# Minibinder variants against an actinomycete alpha/beta hydrolase

The target was an alpha/beta hydrolase from Actinomycetes.

Target sequence: MGPHDGTAVLFSPGAATSRRLGFGADALGGLGVRLISLDRPGPGVSAPSPARSFPAFAEDVQIFAELRGPGRPMMAAHSRGAPFALACAAASVVGGPAVVPGADEVSDARFAGVLPGEPQRPVDLAVTGPGAAERMFARLTADRMRDLVMPAGPETDPAVHRHPVFAAACRHALGEAFAQGAGGYARDTVLAMGHRGIDLSSVRVPVHPWYGASDVSHSPDPGAGPADRIPSSVRHVVPDTGGALLWTHYRDVLRTLLRGSVTWAAVGRAEAGRLAVRSCPPPCALRRRAGALPSCAGRNSGSPHPDRSYSRRAIRC

Starting binder sequence: MTVKEKYKKRKDPFENAMAEVIWDDLVEWLKEKGFTEKDLENNEKARESFDKQIEGLIGLLKP

Predicted structure:
């Protein structure tokens, strides 16, 4: 979505939605942004798969960026999509991720006794019995989740929640998220609730936590947790705004990402220059790609789906 | 009626769906706290503890 030669921004959507629920369509052309929504296909409700984890996702995004041409993308994430973007940032695969808003790591000790309703047991199950937690959440259906995912934010978001086009898009994205059952939803939910294992202190790129001041759903401390744990974070708390902030403030989010992309590109050029000097072969050593693609039976059959960015799994298809 | 059926009669349809999904796990947790499943009928402290877990879970599952 957006101009093909625009600044690449990956989008990591929430757990009960799909890559089809994008944002900022009316601003992408004017801002020069190419928005690439990611899909996180779920393998099912059995024990956790090595192919679905935060590090594995970051590796797949790295492969995608190398093979499909964004190279050094920026990233935005929503809700339970946020830890996937933070994993990419910790691996230095993406620049300046914006989490808008992010779901907190509610199993972290900082949230003990401060979560609304004190959901002690569901969180403990996600930590100590993630397989059982996945089986439990996999019993949810699109119909049961419909009233939860239709935004019912504070009064500052009523234009978003009551908009018929947005409401229809949310219902459509929910249907796509559950089209192959609840396994992907369940896996993402348990991964997000449990101990994430992401070393936030190792993140070397700026991270932008964005929260509405009236959002009581995503974070009890509107992004203070990520801001404290990430040395290079820049926290944004927007007054009079709820959880639908991505769909009311996407211009500000995208401008922030665009400013960060200049620095991210400059870091990439400096690293390439150092590698070229250090490892530069004789001038005649410029390699062309070998005539045969590496074990790719479908080099033409797997034309990259513009909306499919999960590179490792998409290549396997 | 079973204890679960009586509980669900007091709740809205979405709370009922969440209770159905997590019922067995929450009952086991309730027993660890020194209550029984039957206490959900007649013990306000047991009901309040159980209800809070459901409400908290709903909050965690919001997108």
């Amino acid at each position: 979505m957006g101009p093909h030669d625009g600044t690449a921004v990956l989008f990591s959507p929430g757990a009960a939605t799909s890559r089809r629920l994008g944002f900022g369509a009316d601003a992408l052309g004017g801002l020069g942004v190419r928005l690439i929504s990611l899909d996180r296909p779920g393998p099912g409700v059995s024990a956790p798969s090595p192919a679905r984890s935060f590090p594995a996702f970051a590796e797949d995004v790295q492969i995608f960026a190398e093979l499909r041409g964004p190279g050094r993308p920026m990233m935005a994430a929503h809700s339970r999509g946020a830890p996937f973007a933070l994993a990419c940032a910790a691996a230095s695969v993406v620049g300046g991720p914006a989490v808008v808003p992010g779901a907190d790591e509610v199993s972290d000790a900082r949230f003990a006794g401060v979560l609304p309703g004190e959901p002690q047991r569901p969180v403990d199950l996600a930590v100590t019995g993630p397989g059982a937690a996945e089986r439990m959440f996999a019993r949810l259906t699109a119909d049961r989740m419909r009233d939860l995912v239709m935004p019912a934010g504070p009064e500052t978001d009523p234009a978003v929640h009551r908009h018929p086009v947005f409401a229809a898009a949310c219902r459509h994205a929910l249907g796509e998220a559950f089209a192959q059952g609840a396994g992907g939803y369940a896996r993402d939910t348990v991964l997000a609730m449990g101990h994430r294992g992401i070393d936030l202190s190792s993140v070397r790129v700026p991270v932008h936590p964005w929260y509405g001041a009236s959002d009581v759903s995503h974070s009890p401390d509107p992004g203070a947790g990520p801001a404290d744990r990430i040395p290079s974070s820049v926290r944004h708390v927007v007054p009079d705004t709820g959880g639908a902030l991505l769909w009311t403030h996407y211009r500000d989010v995208l401008r922030t990402l665009l400013r960060g992309s200049v620095t991210w590109a400059a870091v990439g050029r400096a690293e390439a220059g150092r590698l070229a000097v250090r490892s530069c072969p004789p001038p005649c050593a410029l390699r062309r790609r070998a005539g045969a693609l590496p074990s790719c039976a479908g080099r033409n059959s797997g034309s990259p789906h513009p909306d499919r960015s999960y590179s490792r799994r998409a290549i396997r298809c | 009626m079973t204890v679960k059926e009586k509980y669900k009669k007091r709740k809205d349809p979405f709370e009922n769906a969440m209770a159905e999904v997590i019922w067995d796990d929450l009952v086991e947790w309730l027993k660890e706290k020194g209550f029984t499943e039957k206490d959900l009928e007649n013990n306000e402290k047991a009901r309040e503890s159980f209800d809070k877990q459901i409400e908290g879970l709903i909050g965690l599952l919001k997108p």

All structures, and every judgment that a change strengthened, weakened or preserved binding, came from computation rather than measurement.

Round 1. Leu57Asn, in the binder's fourth helix, sharply decreased predicted affinity relative to the starting design, which remained the running best. Leu57 had rested against target Pro122 and Phe137, whereas the variant could not be placed reliably on the target. A polar amide is probably a poor partner for these nonpolar rings.

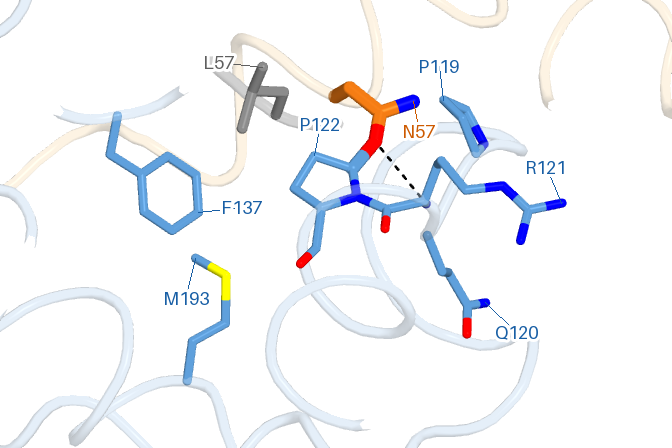
Leu57Asn with the old side chain in gray, the new one in orange and target residues, including Pro122 and Phe137, in blue. In every panel, a dashed line is a polar contact in that particular model; the discussion ignores those that don't recur across predictions.

Round 2. With Asp25Trp, in the second helix, the binder was predicted to bind far more weakly than the running best, and the change was dropped. Asp25 had formed a salt bridge with target Arg121; tryptophan lay against target Arg121, Leu125 and Met136 but offered no charge. Binder Glu32 picked up a salt bridge to Arg121, while binder Glu20, Val21 and Ile22 lost contacts, suggesting that the bulky ring disturbed how the helix sat.

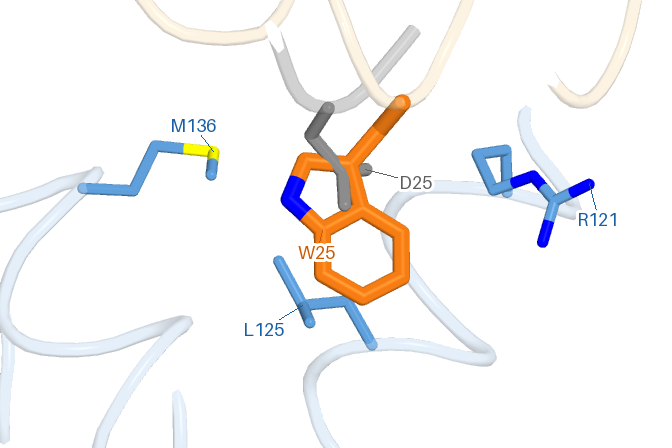
Asp25Trp beside target Arg121, Leu125 and Met136.

Round 3. Leu26Lys was expected to give a much weaker binder and was not kept. Leucine had leaned on target Arg121, but lysine only grazed target Glu118. Binder Glu20 and Val21 lost their polar bonds to target Arg139, and new contacts near the binder's C-terminus did not compensate. A positive charge beside Arg121 may have pushed the second helix out of place.

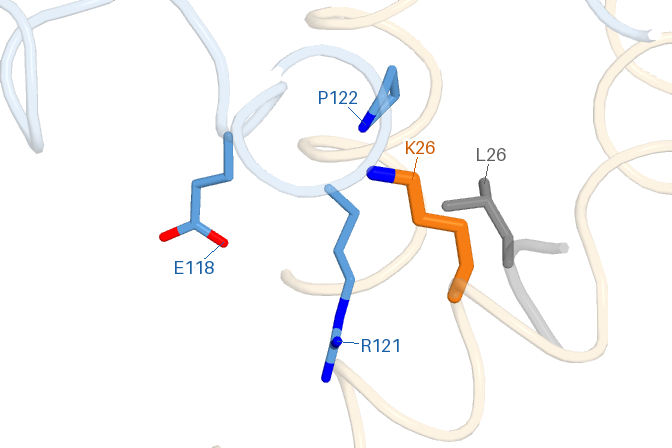
Leu26Lys with target Glu118, Arg121 and Pro122.

Round 4. Leu61Asp, at the end of the fourth helix, caused a large decrease in predicted affinity, leaving the running best unchanged. Leu61 had contacted target Phe137 and hydrogen-bonded through its backbone to target Arg80. No dependable binding arrangement emerged for the variant. Burying a carboxylate against a phenyl ring would probably be costly.

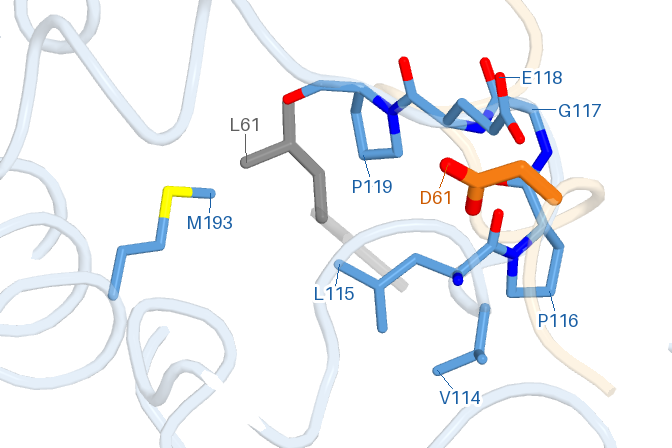
Leu61Asp, with the variant laid onto the earlier design's pose, shown with target Val114 through Pro119 and Met193.

Round 5. The Leu60Phe variant was predicted to bind much more weakly and was set aside. Leucine had fitted among target Val106, Pro119 and Met193; phenylalanine kept Val106 and Met193 but lost Pro119. On the second helix, binder Glu20 also lost its bonds to target Arg139, and binder Val21 parted from target Met136. Since both side chains are hydrophobic, the likely problem was the ring's size or shape.

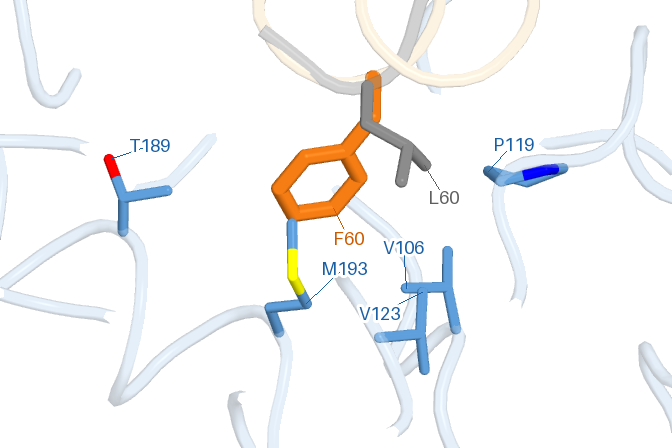
Leu60Phe among target Val106, Pro119, Val123, Thr189 and Met193.

Round 6. After Gly56Met, predicted affinity fell steeply, so glycine stayed. This fourth-helix position had only brushed target Pro116, Gly117 and Pro119, and with methionine the binder's placement became uncertain. The helix may have passed too close to that target loop to leave room for a long side chain.

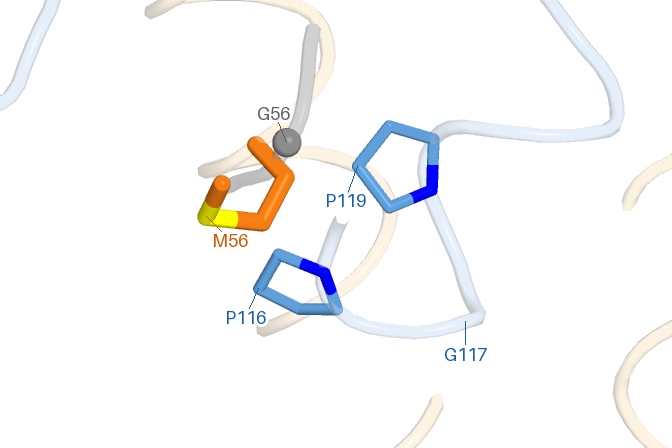
Gly56Met next to target Pro116, Gly117 and Pro119.

Round 7. Leu61Asn was expected to make a far weaker binder than the running best and was discarded. No trustworthy model of the complex showed what replaced leucine's contact with target Phe137. Asparagine is neutral, so aspartate's charge was unlikely to be the whole explanation in round 4; both changes removed nonpolar surface.

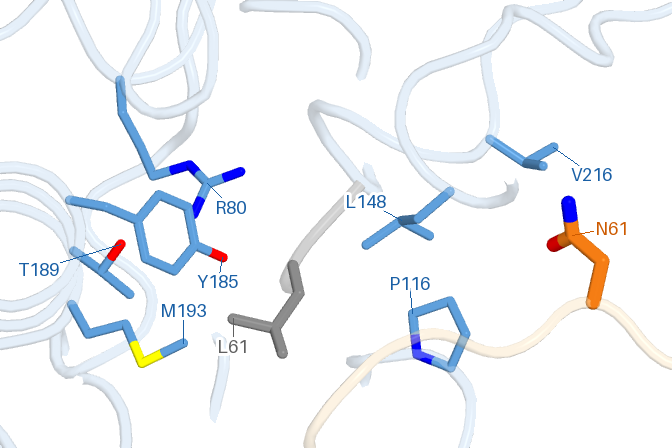
Leu61Asn, with the variant laid onto the earlier design's pose, shown with target residues including Arg80, Tyr185 and Met193.

Round 8. Asp25Tyr decreased predicted affinity, and the running best kept its aspartate. Tyrosine reached target Leu125 and Met136 and made a backbone hydrogen bond to target Arg121, but the salt bridge was gone. As with tryptophan, added nonpolar contact apparently did not repay the exchange of a small acid for a large aromatic group.

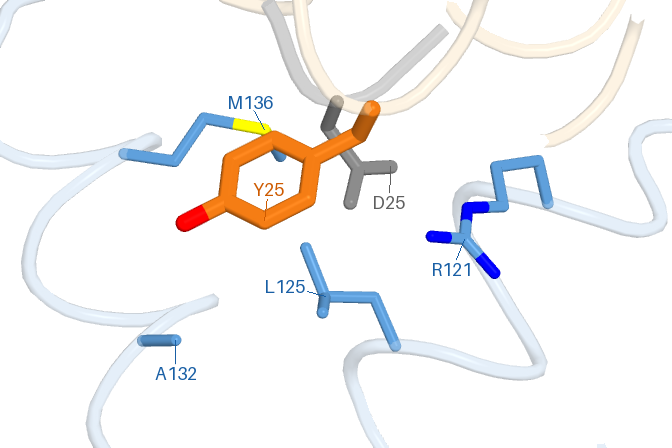
Asp25Tyr with target Arg121, Leu125, Ala132 and Met136.

Round 9. With Leu61Gln, the design was predicted to bind far more weakly, and leucine was retained. The variant had no well-defined position on the target. Glutamine is longer than aspartate or asparagine, yet the extra reach did not help, which pointed to a need for hydrophobic character beside target Phe137.

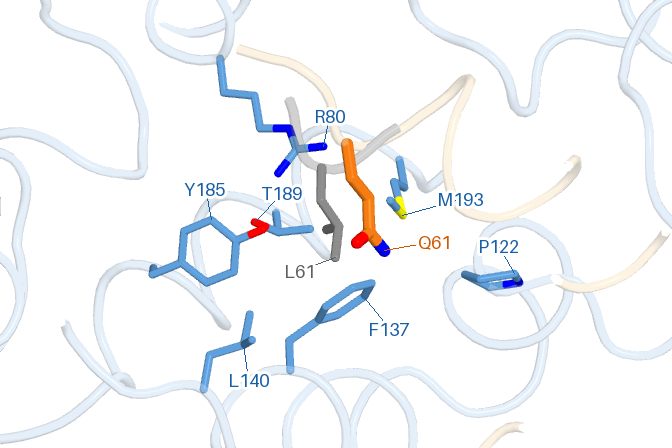
Leu61Gln with target residues including Arg80, Phe137, Leu140 and Tyr185.

Round 10. Gly56Leu greatly decreased predicted affinity and was not carried forward. Glycine had sat at the edge of target Pro116, Gly117 and Pro119, while leucine's contacts could not be assigned with confidence. A branched side chain had now fared like flexible methionine, consistent with a shortage of space.

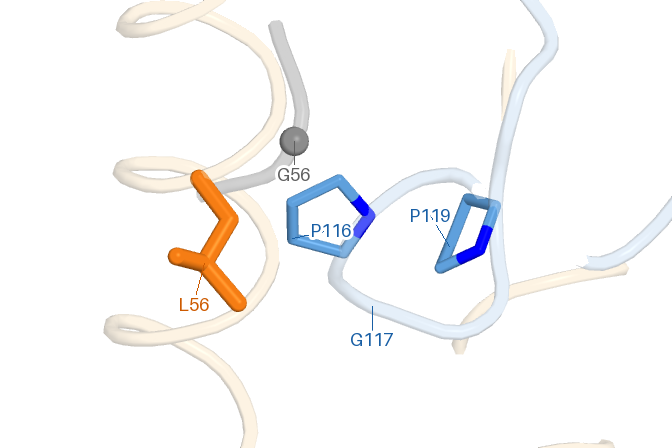
Gly56Leu beside target Pro116, Gly117 and Pro119.

Round 11. Leu60Ser was expected to yield a much weaker binder, so the starting design was still the running best. The modelling did not settle on a complex. Small, polar serine presumably could not fill leucine's place among target Val106, Pro119 and Met193. Together with round 5, this suggested that the site selects for both shape and hydrophobicity.

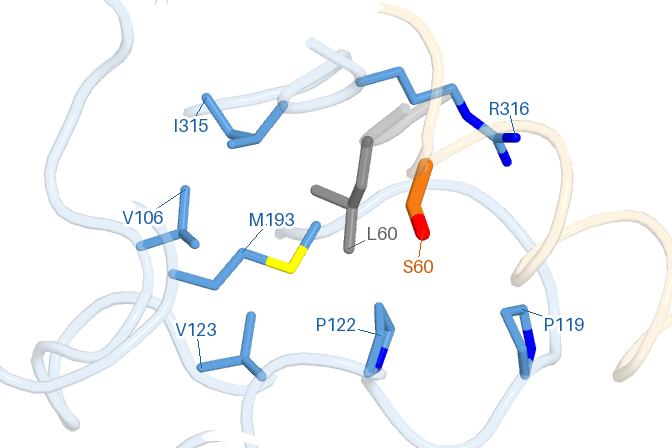
Leu60Ser with target residues including Val106, Pro119 and Met193.

Round 12. Phe14Tyr left predicted affinity about the same and was not adopted. Either ring, projecting from the second helix, lay against target Leu148. Tyrosine also touched target Asp147, while binder Lys62 lost its contact with Leu148. The added hydroxyl seemed to be tolerated without offering a net benefit.

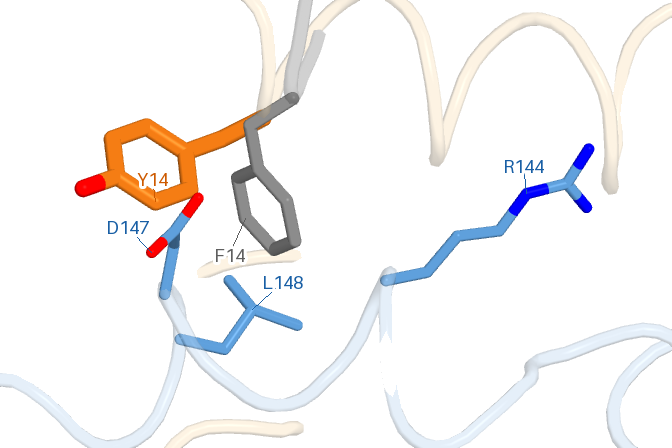
Phe14Tyr near target Arg144, Asp147 and Leu148.

Round 13. The Gly59Tyr variant was predicted to bind more tightly and became the running best. Glycine, in the fourth helix, had scarcely reached target Ser217, whereas tyrosine settled against target loop residues Leu115, Pro116 and Ser217. The binder also shifted: its Trp29 gained contacts with target Pro122 and Met136, and its Glu32 formed a salt bridge with target Arg121. Binder Glu20 gave up its bonds to target Arg139, and binder Val21 left Met136. The ring probably filled unused space between the loops, although the repositioning may have contributed too.

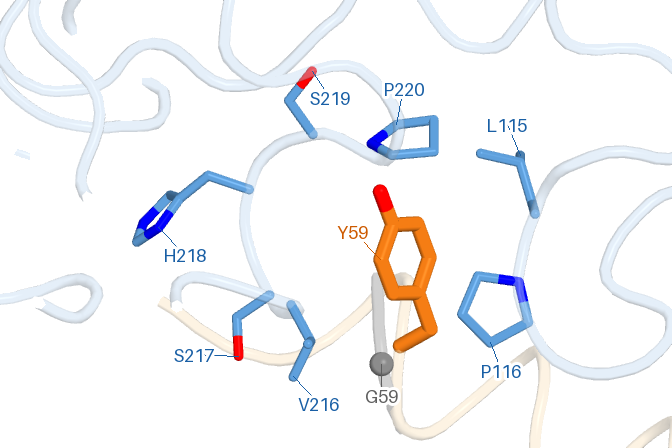
Gly59Tyr with target Leu115, Pro116 and Val216 through Pro220.

Round 14. Leu57Ser, made on the Tyr59 design, brought a large decrease in predicted affinity and was rejected. Leu57 had been in contact with target Pro122, but serine found no consistent partner. The binder moved, and its Trp29 lost hold of target Arg121, Pro122 and Met136. In line with round 1, a hydrophobic residue here appeared to help seat the wider interface.

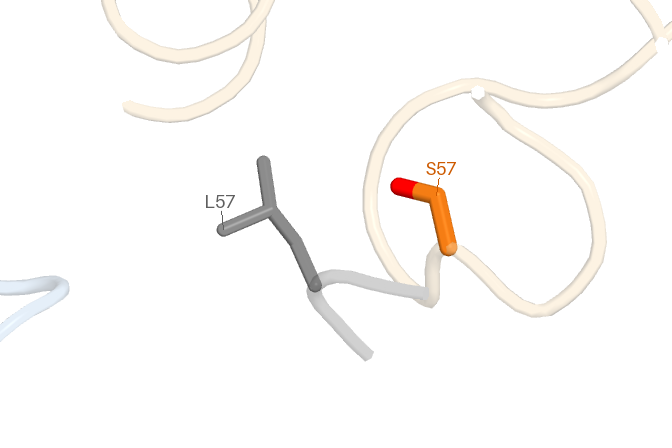
Leu57Ser, with the old binder laid onto the new pose and no target residue close enough to be drawn.

Round 15. With Ile22Phe, predicted affinity increased over the running best, and the change was kept alongside Tyr59. Isoleucine had contacted target Met136 and Leu140; phenylalanine retained both and also reached target Arg139. Elsewhere, binder Glu20 gained a salt bridge with target Arg144, and binder Tyr59 a hydrogen bond to the backbone of target His218. The broader side chain plausibly covered this patch more fully and adjusted the fit of both helices.

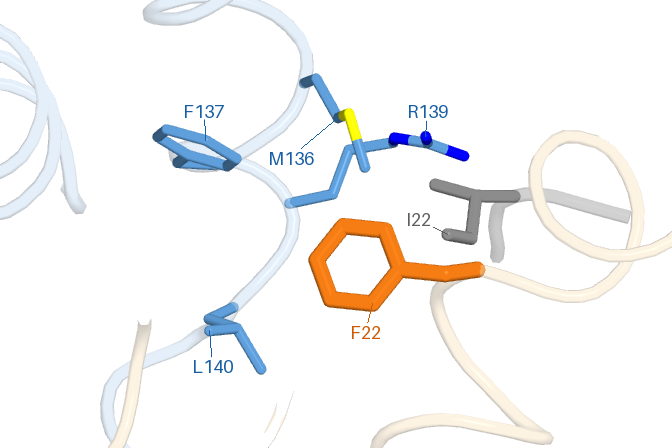
Ile22Phe with target Met136, Phe137, Arg139 and Leu140.

The best design overall was Ile22Phe/Gly59Tyr. It was predicted to bind far more tightly than the starting design, and its interface was modelled with confidence.

Final binder sequence: MTVKEKYKKRKDPFENAMAEVFWDDLVEWLKEKGFTEKDLENNEKARESFDKQIEGLIYLLKP

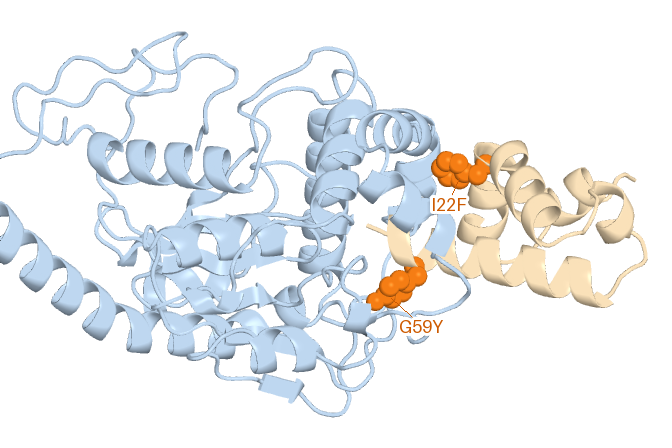
The whole final complex, with the target in pale blue, the binder in pale orange and the side chains from Ile22Phe/Gly59Tyr as orange spheres.

For this target, the predictions favored a hydrophobic face on the binder's fourth helix. In the final model, Leu57 met target Pro122, Leu60 sat among target Val106, Pro119, Pro122, Val123 and Met193, and Leu61 lay against target Phe137 and Leu140. The binder's backbone at positions 60 to 62 hydrogen-bonded to target Arg80. Aromatic side chains were favored where there seemed to be room: tyrosine at binder position 59, against target Leu115, Pro116 and Ser217, and phenylalanine at 22, over target Met136, Arg139 and Leu140. Elsewhere on the second helix, phenylalanine and tyrosine served about equally at 14, and aspartate was preferred at 25, where it paired with target Arg121 at the start and Arg139 at the end.

The predictions argued against polar replacements for binder leucines 57, 60 and 61, lysine in place of Leu26, and aromatic rings at 25 or 60. They also distinguished between the binder's nearby glycines: position 59 benefited from a large ring, while position 56, close to the target loop from Pro116 to Pro119, did better as glycine than with either bulky side chain tried.